# Side-chain swaps in a minibinder against a DUF1643 protein

The target is a DUF1643 domain-containing protein from Nostocales.

Target sequence: MNHKRKPGYAKFDHIDGNKRKYRYLLRRIWDENLPQVTFVMLNPSKAGAEEDDPTLIRCIKYANSWGYGSLEVVNLFAYITTDPKKLKAKDIDPVGSKNDLYILSATKRAEKIILGWGAWLGNVSANKYPRIKNREKEVLSLINCQKPHYCLKLTKNGYPNHPVYLPKNIEPIIFPNRK

Starting binder sequence: SKEEISRRIEKGMVELAAEVAANKAKIKALKKMKGSKEVKRQIAAAYANIREYKIIFMNVEAFMEELKRQ

In silico complex, binder last:
Amino acid sequence: MNHKRKPGYAKFDHIDGNKRKYRYLLRRIWDENLPQVTFVMLNPSKAGAEEDDPTLIRCIKYANSWGYGSLEVVNLFAYITTDPKKLKAKDIDPVGSKNDLYILSATKRAEKIILGWGAWLGNVSANKYPRIKNREKEVLSLINCQKPHYCLKLTKNGYPNHPVYLPKNIEPIIFPNRK
Amino acid sequence: SKEEISRRIEKGMVELAAEVAANKAKIKALKKMKGSKEVKRQIAAAYANIREYKIIFMNVEAFMEELKRQ
């Protein structure tokens, strides 16, 4: 990398008084002269604006290897948790009231969109948790009218693989449209 | 589910508009204070927030117009 990395940025929910319940956007910039990529993940696991977890470190390395100078991360669900089962809790809104706005804006800014939310939704009962299960289709409908989207690899059941522990030298492939 | 997506977007837009208003009120209040380095920094941050939110409004409006054509 030939440029100084800018300070990390993240956007949290201010409405509940607890600024760390939701993270709508994470951004990292290391070369302003290069284009931007957006990753669409399942949900944020950590709340730090400046902190890089192993998933983010891998995403930065991928983006840099593909010739991008910045990345943004948005999520199907903006609720911050390390345990995806908590996304199903009755007493929370796992999406977050502003999440769709940030997804739309970030995917518009990006030259390329990479899907990486993994296979967890495959284990979610559509009968018991239709709103959780349907979220994938909702987000695909938000981004499908803008540009083609990619993934690193497809799981056996057609989900876009999470980037952690995938090969370091991988190129994005087109994510097939779902009906 | 176009209706559900539209309803969520409209609710989010109302909330974001309230954030714009709050940032504008913050700027107004800060400009009445004596200009310290910290006061100037907070004013700049509030303007930056408003600028970002206006870009989000533009992108969301474009999406909603495209959605209507479908």

All structures and binding effects here are computed estimates that would need confirming by experiment.

## L16V/F63L

Binder L16 rests against target L101, and binder F63 against target L104, L142 and C145. With L16V/F63L in place, the binder is predicted to underperform the starting sequence, which remains the working design. V16 meets target K98 instead of L101, and L63 reaches only L104. The smaller side chains probably cover too little hydrophobic surface.

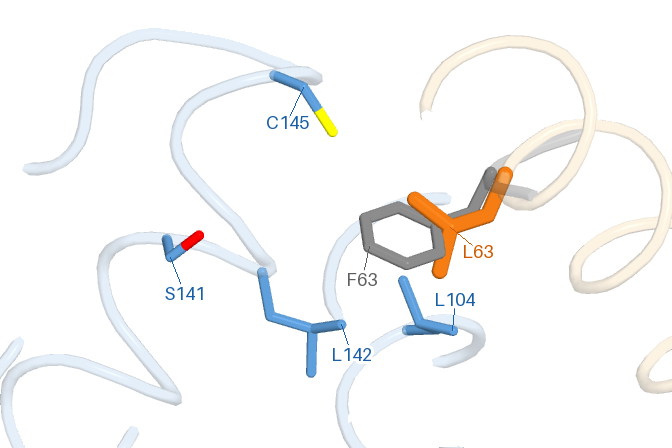
F63L, with the old side chain in gray, the new one in orange, and target L104, S141, L142 and C145 in blue. Each close-up shows one of several predicted models, with close polar atoms joined by dashes; a bond that most other predictions lack is treated as absent in the text.

## F63W/E66V

Binder F63 covers target L104, L142 and C145, while binder E66 only grazes C145. Introducing F63W/E66V increases predicted affinity, and this mutant becomes the working design. W63 keeps L104 and L142 and hydrogen-bonds to the L142 backbone, V66 settles against C145, and binder I56 gains contact with target S105. Fuller coverage of this patch may explain the gain, though neither swap is tested alone.

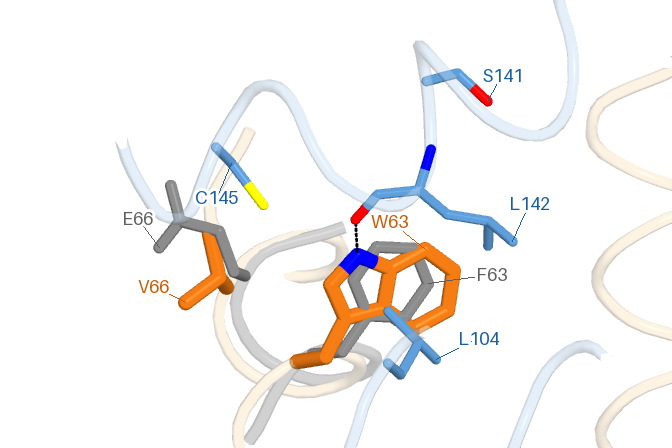
F63W/E66V beside target L104, S141, L142 and C145.

## E4D/E19I

Binder E4 forms a salt bridge with target R131, and binder E19 with target K11 and K98, though each also lies near an acidic target residue. Incorporating E4D/E19I is expected to reduce affinity sharply. D4 remains close to target E138 without its bridge, and I19 merely brushes K98. The lost charge pairs are a likely cause.

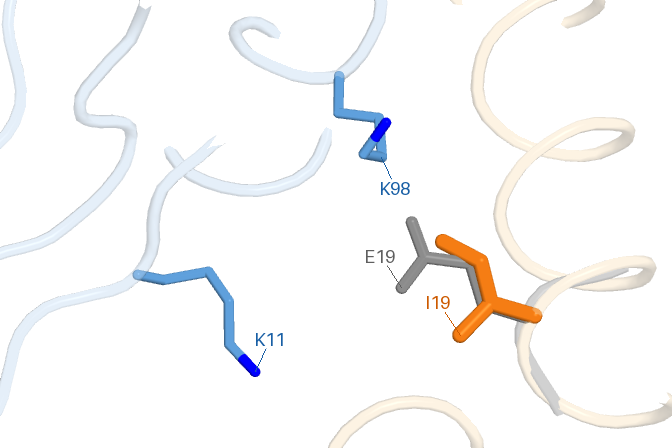
E19I beside target K11 and K98.

## R8N/L16F

Binder R8 pairs with target D100 and E138, and binder L16 lies against target L101. With R8N/L16F, the binder is predicted to fall far short of the working design. The mutant cannot be placed reliably on the target, so its contacts are unknown. Losing the positive charge could be responsible, as could crowding by the new ring.

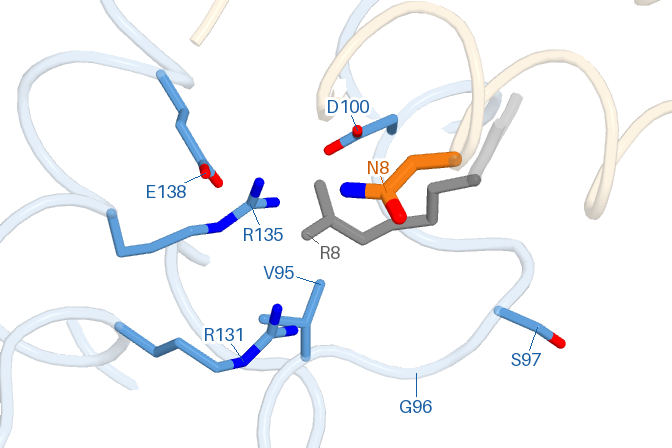
R8N with nearby target residues, including D100, R135 and E138.

## I55L/V60I

Binder I55 skims target S105 and R109, while binder V60 sits on target L101 and L104. Introducing I55L/V60I lowers computed affinity. L55 has no consistent partner, and I60 touches the same two leucines as before. The contacts do not explain the decline.

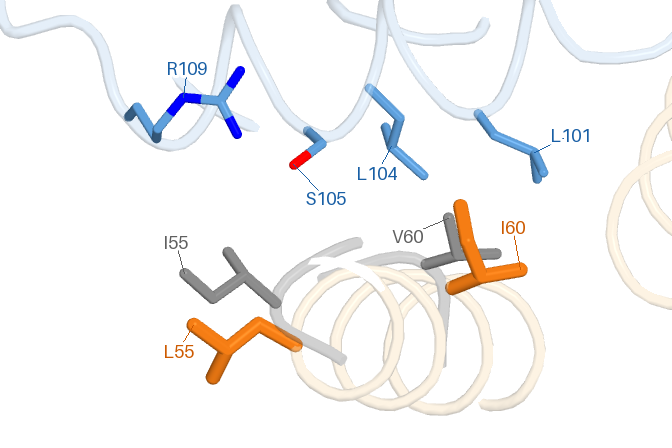
I55L/V60I beside target L101, L104, S105 and R109.

## I5L/V60P

Binder I5 leans on target E138, and binder V60 on target L101 and L104. Incorporating I5L/V60P is predicted to weaken binding greatly. No dependable binding arrangement emerges. Proline lacks the backbone NH that a helix uses for hydrogen bonding, so distortion of the binder's second helix is plausible, although I5L may contribute.

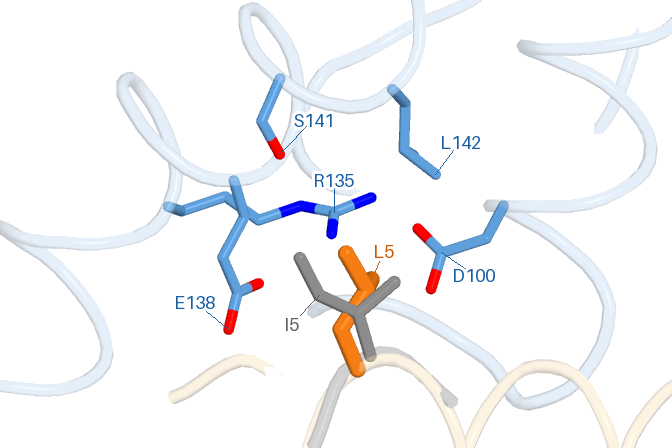
I5L beside target D100, R135, E138, S141 and L142.

## I9W/E15D

Binder I9 contacts target L101, while binder E15 hydrogen-bonds to target S97 and forms a salt bridge with K98. With I9W/E15D in place, the binder is modelled to perform far below the working design. W9 spreads over target D100, L101 and L142 and hydrogen-bonds to D100. D15 keeps the S97 bond and touches K98, but loses the bridge. Binder I56 and N59 also stop packing against target S105, so the bulky ring may shift the fit while the shorter acid gives up a useful charge pair.

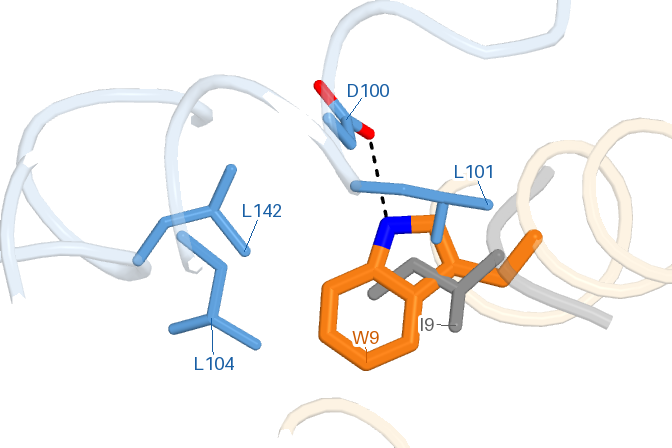
I9W beside target D100, L101, L104 and L142.

## E15M/N59Q

Binder E15 engages target S97 and K98, while binder N59 hydrogen-bonds to target S105 and lies against it and K108. Introducing E15M/N59Q causes a large drop in predicted affinity. M15 rests on S97 with neither polar interaction, whereas Q59 keeps the contacts of N59. Binder E52 also trades its salt bridge with target R27 for hydrogen bonds to Y9 and Y102. The lost bridges may outweigh these new bonds.

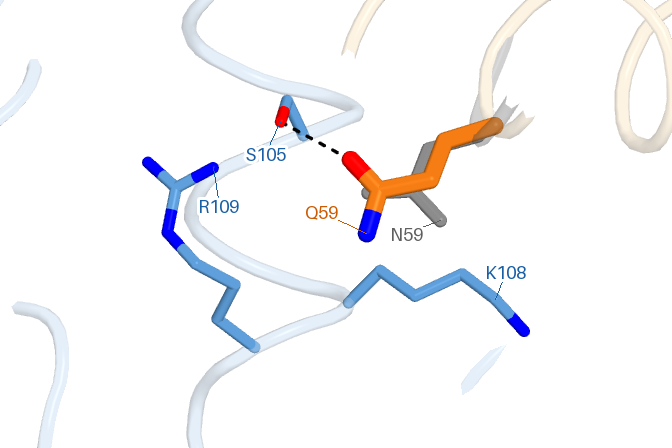
N59Q beside target S105, K108 and R109.

## E4D/E15Q

Binder E4 pairs with target R131, and binder E15 with target S97 and K98. Incorporating E4D/E15Q is expected to reduce affinity. D4 makes no lasting contact, and Q15 preserves the S97 hydrogen bond but cannot form the K98 salt bridge. Weaker electrostatic attraction at either position could account for the result.

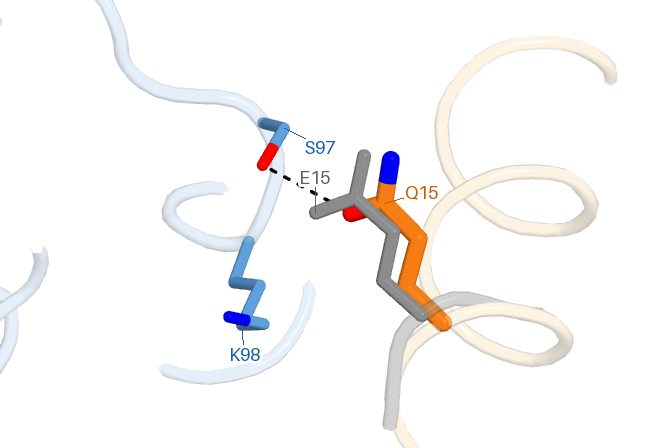
E15Q beside target S97 and K98.

## R8A/I56K

Binder R8 bridges to target D100 and E138, and binder I56 nestles among target L101, Y102 and S105. With R8A/I56K, the binder is predicted to trail the working design badly. Its position on the target is too uncertain to assign contacts. Alanine removes a complementary charge and lysine brings a charge to a largely nonpolar spot, and either could be costly.

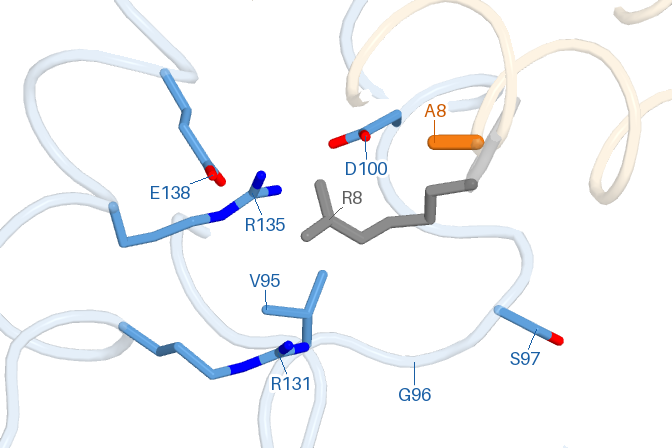
R8A, with the mutant laid onto the working design's pose, near target residues including D100, R135 and E138.

## R8K/E19Y

Binder R8 pairs with target D100 and E138, and binder E19 with target K11 and K98. Introducing R8K/E19Y greatly decreases computed affinity. Again, no trustworthy pose is found. Lysine retains the charge but may not span two acids as arginine's broad guanidinium group can, and tyrosine offers the target lysines no negative charge.

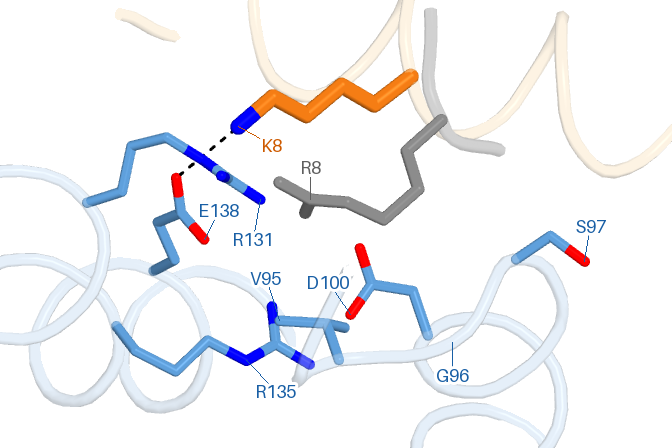
R8K with nearby target residues, including D100, R135 and E138.

## E52Y/N59T

Binder E52 forms a salt bridge with target R27, and binder N59 contacts target S105 and K108. Incorporating E52Y/N59T is predicted to lower affinity. Y52 gives up R27 to lie against target Y102 and hydrogen-bond to R109. T59 retains only K108, and binder I56 loses S105 too. The tyrosine's new contacts apparently do not make up for these losses.

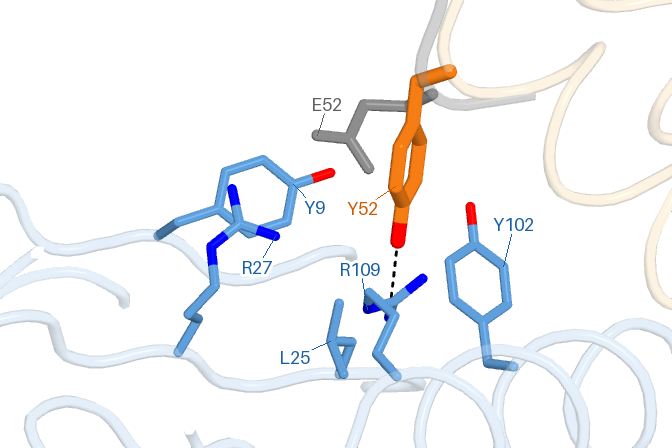
E52Y beside target Y9, L25, R27, Y102 and R109.

## E15V/I56V

Binder E15 interacts with target S97 and K98, and binder I56 with target L101, Y102 and S105. With E15V/I56V in place, the binder is expected to do much worse than the working design. V15 only grazes S97, while V56 keeps the same neighbors. Salt bridges from binder R8 to target E138 and from binder E52 to target R27 also vanish, suggesting that the effect spreads beyond the swapped positions.

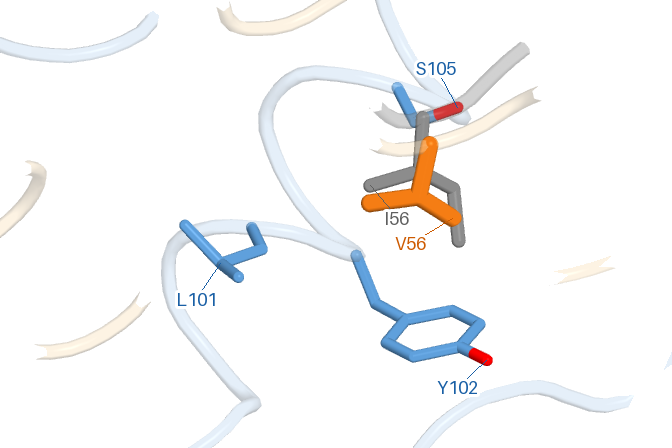
I56V beside target L101, Y102 and S105.

## N59H/W63F

Binder N59 contacts target S105 and K108, while binder W63 covers target L104 and L142 and bonds to the L142 backbone. Introducing N59H/W63F increases predicted affinity, making this mutant the working design. H59 keeps both neighbors and the S105 hydrogen bond. F63 loses the backbone bond but reaches target C145, and binder E52 gains a hydrogen bond to target Y9. Histidine may fit its site more snugly, or phenylalanine may suit the patch better with V66 present, but the two effects cannot be separated.

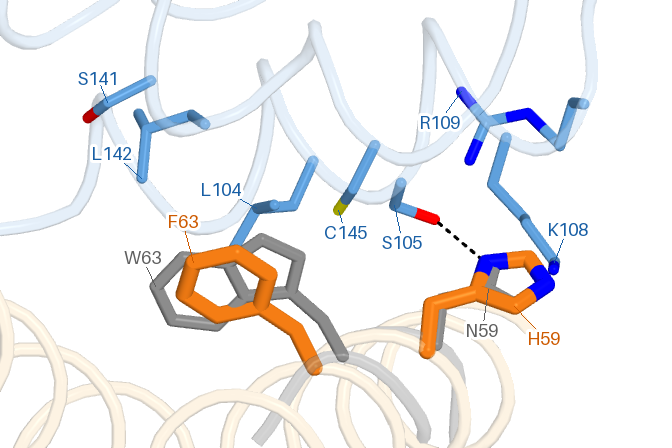
N59H/W63F with target residues including L104, S105, K108, L142 and C145.

## E15V/L16E

Binder E15 bonds to target S97 and K98, and binder L16 rests on target L101. Incorporating E15V/L16E is expected to reduce affinity. V15 only leans on K98, while E16 takes over the salt bridge and hydrogen-bonds to target Y102. However, binder positions 16 and 60 both lose L101, and binder Y53 loses its hydrogen bond to target K11. Moving the acid along by one residue seems to come at the expense of hydrophobic packing.

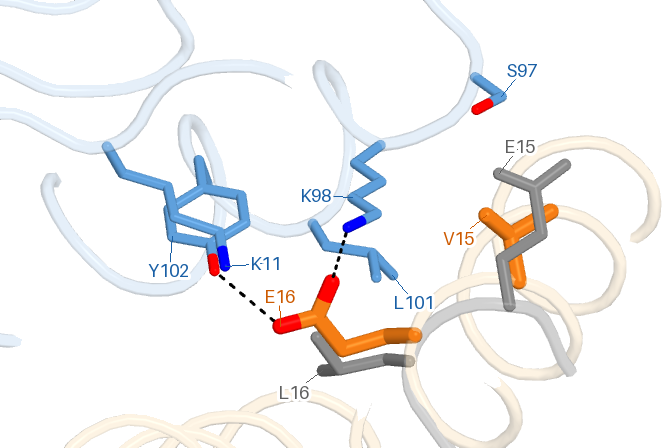
E15V/L16E beside target K11, S97, K98, L101 and Y102.

## E15A/I55N

Binder E15 holds target S97 and K98, while binder I55 lightly touches target S105. With E15A/I55N, the binder is predicted to underperform the working design. A15 scarcely reaches its former partners, and N55 only brushes target S105 and R109. Some contacts appear elsewhere, but they probably fail to replace the glutamate's hydrogen bond and salt bridge.

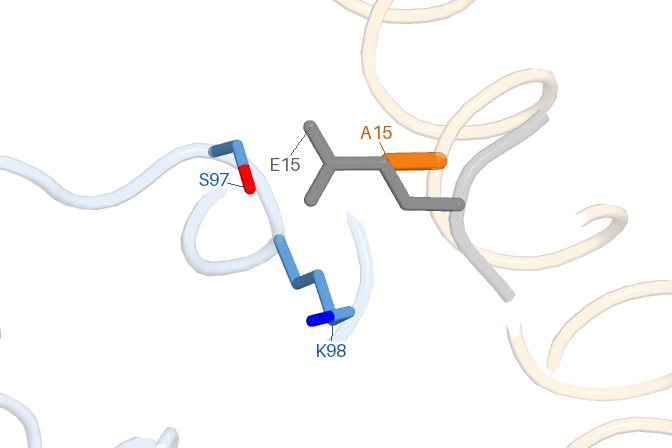
E15A beside target S97 and K98.

## N59H/E66V: the net change

The best design overall differs from the start by N59H/E66V, since position 63 returns to phenylalanine. It is predicted to bind better than the starting binder, and its interface is modelled with confidence.

Final sequence: SKEEISRRIEKGMVELAAEVAANKAKIKALKKMKGSKEVKRQIAAAYANIREYKIIFMHVEAFMEVLKRQ

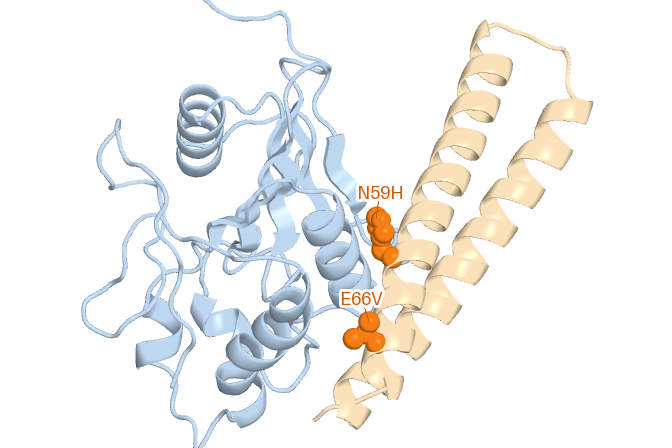
The whole final complex, with the target in pale blue, the binder in pale orange and the N59H/E66V side chains as orange spheres.

## What this target wants from a binder

Every mutant pairs two swaps, so preferences at single positions are inferences. The predictions favor a hydrophobic center, with binder M13, L16, I56 and V60 around target L101 and an aromatic ring at binder position 63 over target L104 and L142. Both improved designs carry valine at 66 and a side chain at 59 that hydrogen-bonds to target S105, with histidine in the better one.

Around that center, they favor complementary charges with enough reach: binder R8 for target D100 and E138, binder E15 for target K98 and S97, and binder E52 for target R27. Binder Y53 adds a hydrogen bond to target K11.

Every mutant that replaces binder E4, R8, E15 or E19 is predicted to bind less well, even when the charge is kept. The predictions also caution against shrinking the central hydrophobic side chains, putting charges at binder positions 16 or 56, adding bulk at 9, or placing proline in the second helix.